User: The target is an OmpA-like domain-containing protein from Sphingobium fontiphilum.

Target sequence: MHRRPIFALVMLWATMTSPAAAMSVNFGPVYVRFEGEAGTPADQAAVANLIIAIMSMFPDDNATICSIPSSSKEGAKRRAIVRDLLIAGHIAPSRLETIEFCKESWMSGKDPKGSVMVILNWLKSD

Starting antibody Fv, numbered sequentially along each chain: VH: EVQLQQSGAELVKPGASVKLSCTASGFTLARYLIHWVKQRPEQGLEWIGRILAAVNYIKYDPKFQGKATITADTSSNAAYLQLSSLTSEDTAVYFCARASRGFDYWGQGTLVTVSS VL: DIVLTQSPASLAVSLGQRATISCRASESLDLNGVNQLHWYQQKPGQPPKLLIYRASKLASGIPTRFSGSGSRTDFTLTINPVEADDVATYYCQQDFFVPLAFGGGTKLEIK

Advisor: Every structure and binding effect discussed here is computed rather than measured.

User: Does VL F96D make the binder stick better?

Advisor: No, predicted binding is much worse. In CDR-L3, Phe96 rests against the target's Gly28 and Pro29, and the mutant has no reliable pose. A small, charged side chain probably suits that uncharged patch poorly.

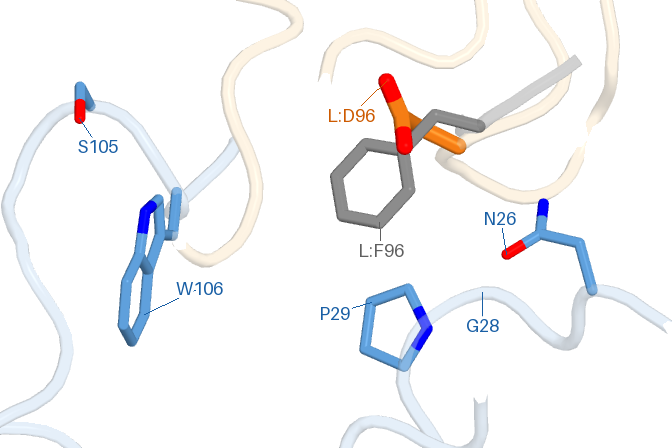
VL F96D near target Gly28 and Pro29, with the old side chain gray, the new one orange and target residues blue. Each close-up shows one of several predicted models, with close polar atoms joined by dashes; only those that persist from model to model count as bonds in the text.

User: Is VH L52N/VL F96I predicted to improve on the parent?

Advisor: No, it is a large step backward. Leu52 in CDR-H2 touches the target's Phe27 and Met57, nonpolar partners for which asparagine seems ill suited, while Ile96 replaces the ring beside target Pro29. The pose becomes uncertain, and either mutation could be responsible.

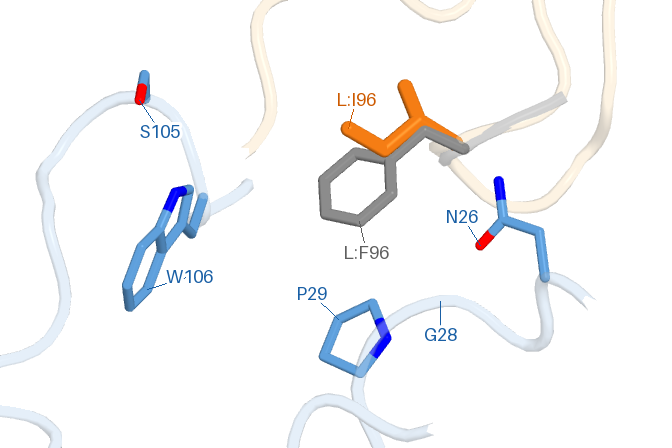
VL F96I laid onto the parent's pose, near target Gly28 and Pro29.

User: Is binding lower or higher after VH L33Q/Y57L with VL Q36R?

Advisor: Lower, by prediction. In the parent, Leu33 in CDR-H1 meets target Val25 and Phe27, Tyr57 in CDR-H2 also meets Phe27, and Gln36 in CDR-L1 hydrogen-bonds to target Asn26. All these mutations disturb one target loop, but without a dependable pose their effects cannot be separated.

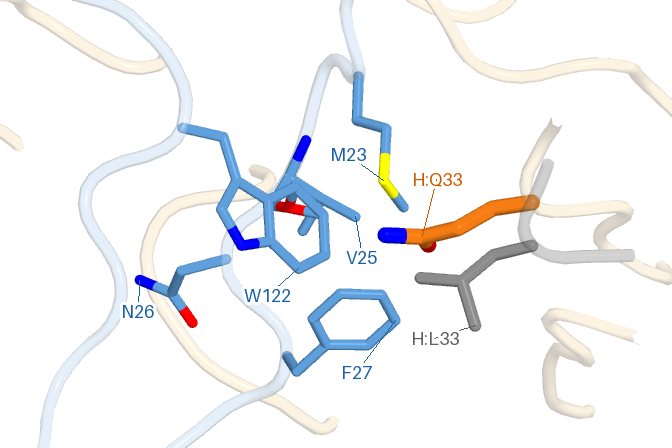
VH L33Q near target Val25, Asn26 and Phe27.

User: Tell me plainly whether VL F97M helps or harms.

Advisor: It harms predicted binding greatly. Phe97 in CDR-L3 lies against target Trp106, and the mutant cannot be placed with confidence. Methionine is also hydrophobic, so that property alone appears insufficient here.

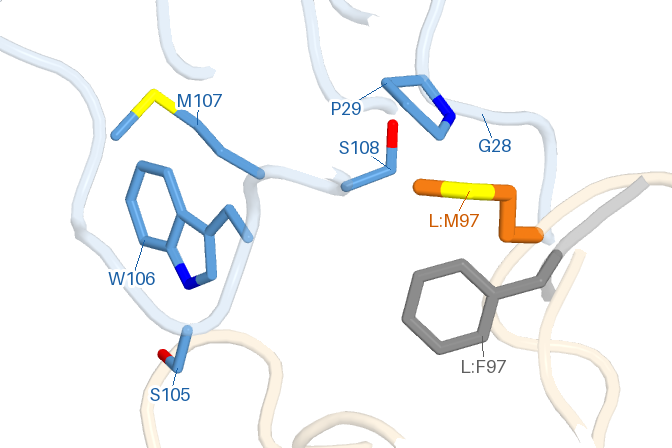
VL F97M near target Trp106, Met107 and Ser108.

User: Does VL F97S tighten binding?

Advisor: No, modelled binding is far weaker, again with no trustworthy pose. Serine is small and polar, and probably leaves target Trp106 uncovered in this parent.

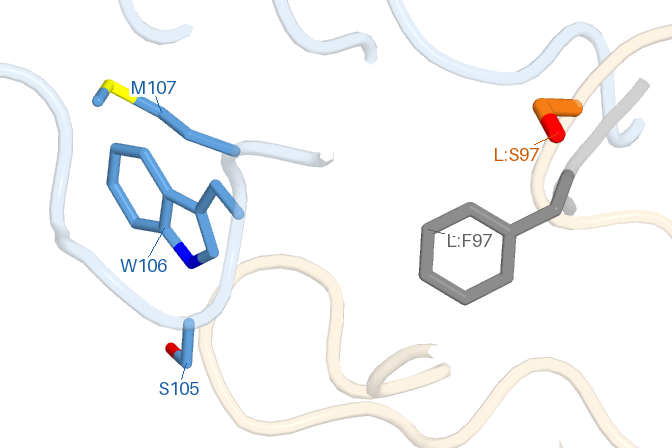
VL F97S near target Ser105, Trp106 and Met107.

User: Is VH L52F expected to beat the parent?

Advisor: Yes, it is a predicted improvement and becomes the parent. Phe52 keeps leucine's contacts with target Phe27 and Met57 and also reaches Phe58. The larger ring plausibly fills this hydrophobic patch better, although VH Arg50 stops leaning on Phe27 and VH Val55 leaves target Ala53.

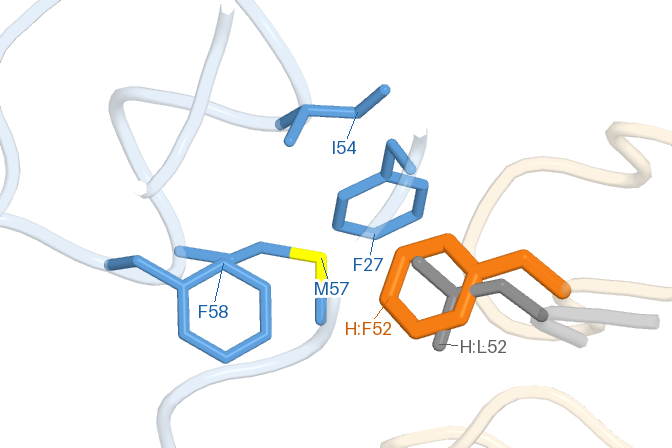
VH L52F near target Phe27, Met57 and Phe58.

User: Is binding lower or higher with VH R50N/F52L?

Advisor: Lower, in the model. Arg50 in CDR-H2 hydrogen-bonds to the backbone of target Phe27, whereas the shorter Asn50 makes no lasting contact. The restored Leu52 touches Phe27 and Phe58 but misses target Met57, which VH Arg31 also releases. Both mutations may contribute.

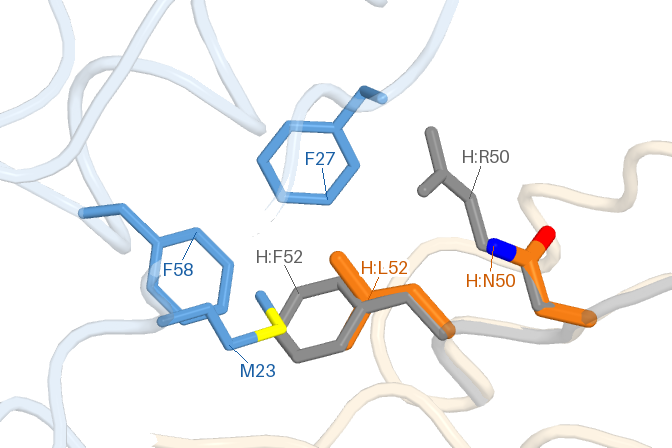
VH R50N/F52L with the parent laid onto the mutant's pose, near target Phe27 and Phe58.

User: Does VL N35D help or harm?

Advisor: Neither, really, by prediction, so the parent stays. At this CDR-L1 position neither asparagine nor aspartate engages the target consistently, which probably explains why the added charge matters little.

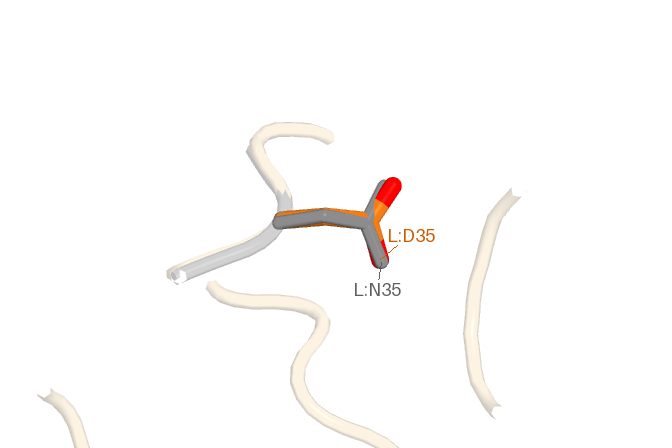
VL N35D, with no target residue close enough to be drawn.

User: Does VL V34R strengthen binding?

Advisor: No, predicted binding stays roughly where it is, and the parent is kept. Val34 in CDR-L1 only grazes target Leu123, while arginine hydrogen-bonds to that residue's backbone and lies against target Trp122. VL Phe96 loses target Gly28, but the contacts do not clearly explain the lack of gain.

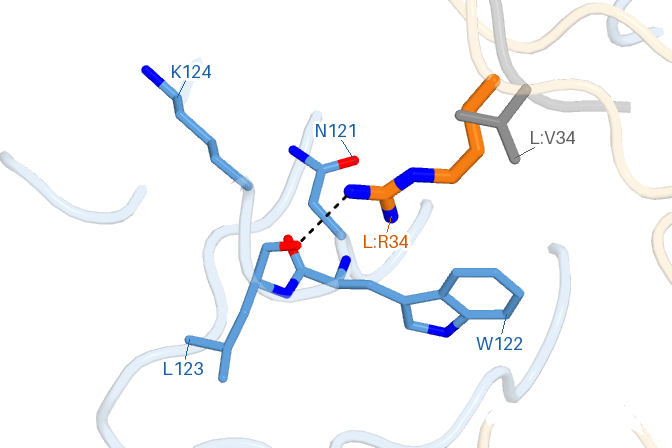
VL V34R near target Trp122 and Leu123.

User: Is VL L31F/D95E predicted to be an improvement?

Advisor: Yes, and both mutations carry forward. Like leucine, Phe31 in CDR-L1 contacts target Trp106, Ile119 and Trp122, perhaps fitting more snugly. Glu95 in CDR-L3 preserves the hydrogen bond from its own backbone to target Asn26. Elsewhere, VH Arg101 gains a salt bridge to target Asp126, and VL Phe96 leaves Gly28. Neither mutation can be credited alone.

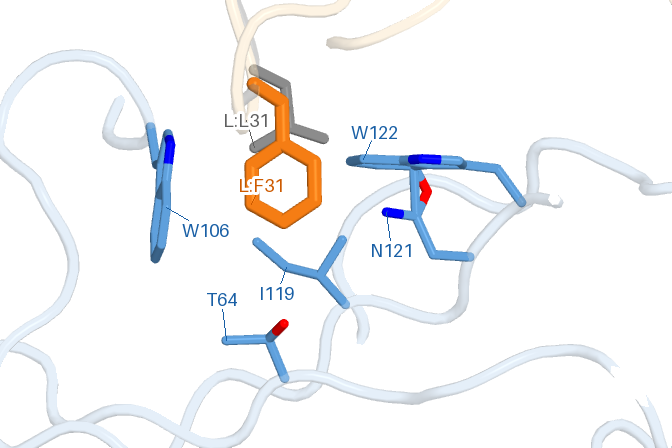
VL L31F near target Trp106, Ile119 and Trp122.

User: Is binding lower or higher after VH Y57R/VL N32D?

Advisor: Much lower, the prediction says, and the pose is unresolved. In the parent, Tyr57 covers target Phe27, Leu50 and Ile54, and Asn32 in CDR-L1 touches target Trp122. Each mutation puts a charge against largely nonpolar surface, a likely cost at either site.

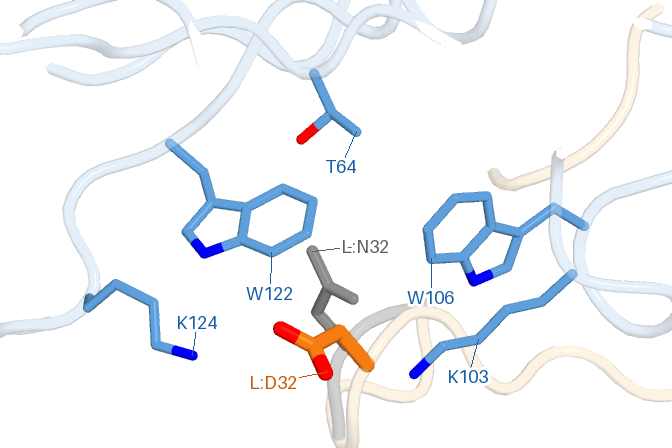
VL N32D laid onto the parent's pose, near target Trp106 and Trp122.

User: Tell me whether VH Y32H with VL F96R/F97L helps or harms.

Advisor: It helps predicted binding greatly, and this mutant becomes the parent. Arg96 trades phenylalanine's contact with target Pro29 for hydrogen bonds to the backbone of target Ser105 and Met107. Leu97 retains target Ser108 but gives up Trp106 and Met107. VL Asn32 now hydrogen-bonds to Ser105 and Trp106, and VL Asp1 forms a salt bridge with target Lys110.

In CDR-H1, His32 loses tyrosine's contact with target Met23, and Leu33 leaves Phe27. The new polar network may outweigh the lost packing, and may explain why these CDR-L3 rings can go here, but no mutation is tested alone.

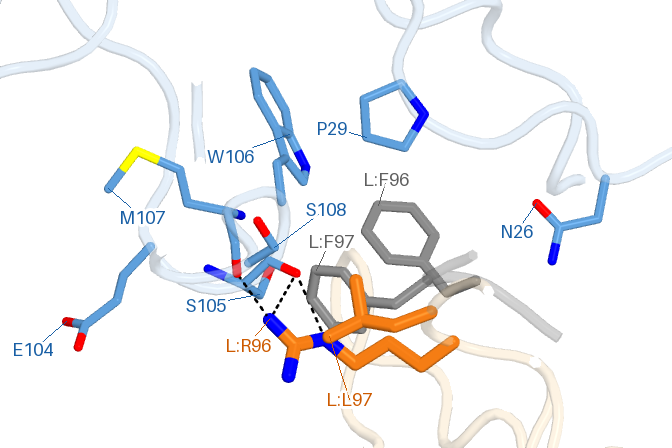
VL F96R/F97L near target Pro29, Ser105, Trp106, Met107 and Ser108.

User: Does VH V55L/VL E95G make the binder stick better?

Advisor: No, computed binding is much worse. Leu55 in CDR-H2 shifts from valine's partner, target Leu50, to Ala53, Ile54 and Met57. Gly95 loses the backbone bond to target Asn26, perhaps because glycine loosens the loop. VL Arg96 gains a bond to target Trp106's backbone, but the Asp1 salt bridge and the Asn32 bond to Ser105 disappear. Either mutation could drive the loss.

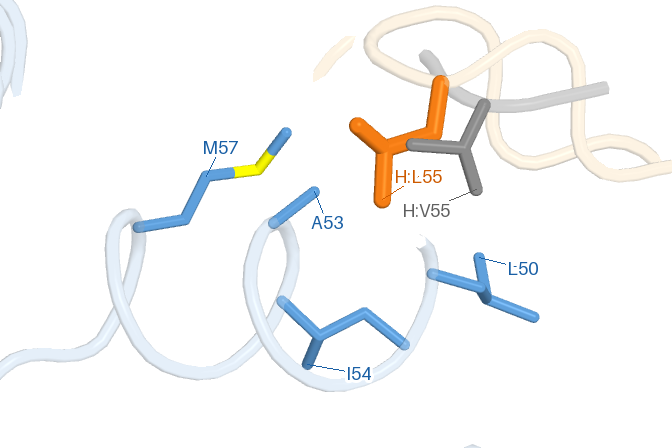
VH V55L near target Leu50, Ala53, Ile54 and Met57.

User: Is VH S100D/VL D30Y predicted to improve on the parent?

Advisor: No, it is a step backward. Both original residues only brush the target. Asp100 in CDR-H3 now hydrogen-bonds to target Ser24's backbone, and Tyr30 in CDR-L1 settles against target Ser105. However, VL Asn32 loses its Ser105 bond and its packing with Trp106, and the Asp1 salt bridge breaks. The new contacts may come at the expense of better ones.

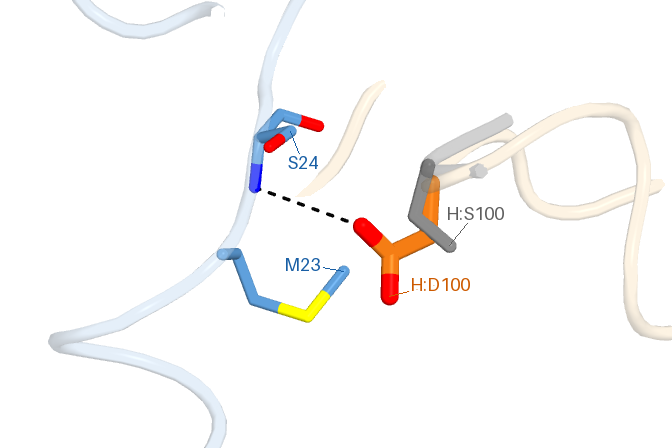
VH S100D near target Met23 and Ser24.

User: Which design comes out best, and what does this target want?

Advisor: The best carries VH Y32H/L52F and VL L31F/D95E/F96R/F97L. It is predicted to bind far better than the start, with a confidently modelled interface.

Final sequence: VH: EVQLQQSGAELVKPGASVKLSCTASGFTLARHLIHWVKQRPEQGLEWIGRIFAAVNYIKYDPKFQGKATITADTSSNAAYLQLSSLTSEDTAVYFCARASRGFDYWGQGTLVTVSS VL: DIVLTQSPASLAVSLGQRATISCRASESLDFNGVNQLHWYQQKPGQPPKLLIYRASKLASGIPTRFSGSGSRTDFTLTINPVEADDVATYYCQQERLVPLAFGGGTKLEIK

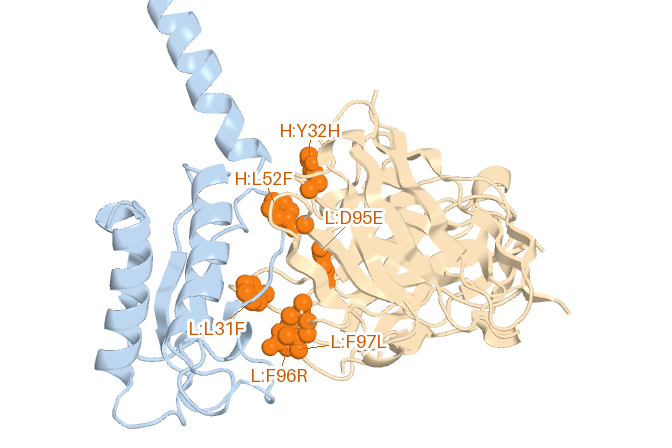
The final complex, with the target pale blue, the binder pale orange and side chains that differ from the start as orange spheres.

The predictions favor hydrophobic cover for the target's Phe27, Leu50, Met57 and Phe58, supplied by VH Phe52, Val55 and Tyr57. Phe52 is the only gain traced to a single mutation. VL Phe31 similarly covers target Trp106 and Ile119.

Around these patches, they favor long hydrogen-bond donors that reach the target's backbone: VH Arg31 to Met57, VH Arg50 to Phe27, and VL Arg96, accompanied by Leu97, to Ser105 and Met107. VL Asn32 adds bonds to target Ser105 and Trp106, and the VL Glu95 backbone holds Asn26. VH Arg101 and VL Arg54 pair with target Asp126, and VL Asp1 with Lys110.

They disfavor aspartate at VL 96, and methionine or serine alone at VL 97. With less certainty, since these come in combinations, they disfavor polar replacements at VH 33 and 52, losing VH Tyr57 or Arg50, aspartate at VL 32, glycine at VL 95, and new contacts that displace the VL hydrogen-bond network.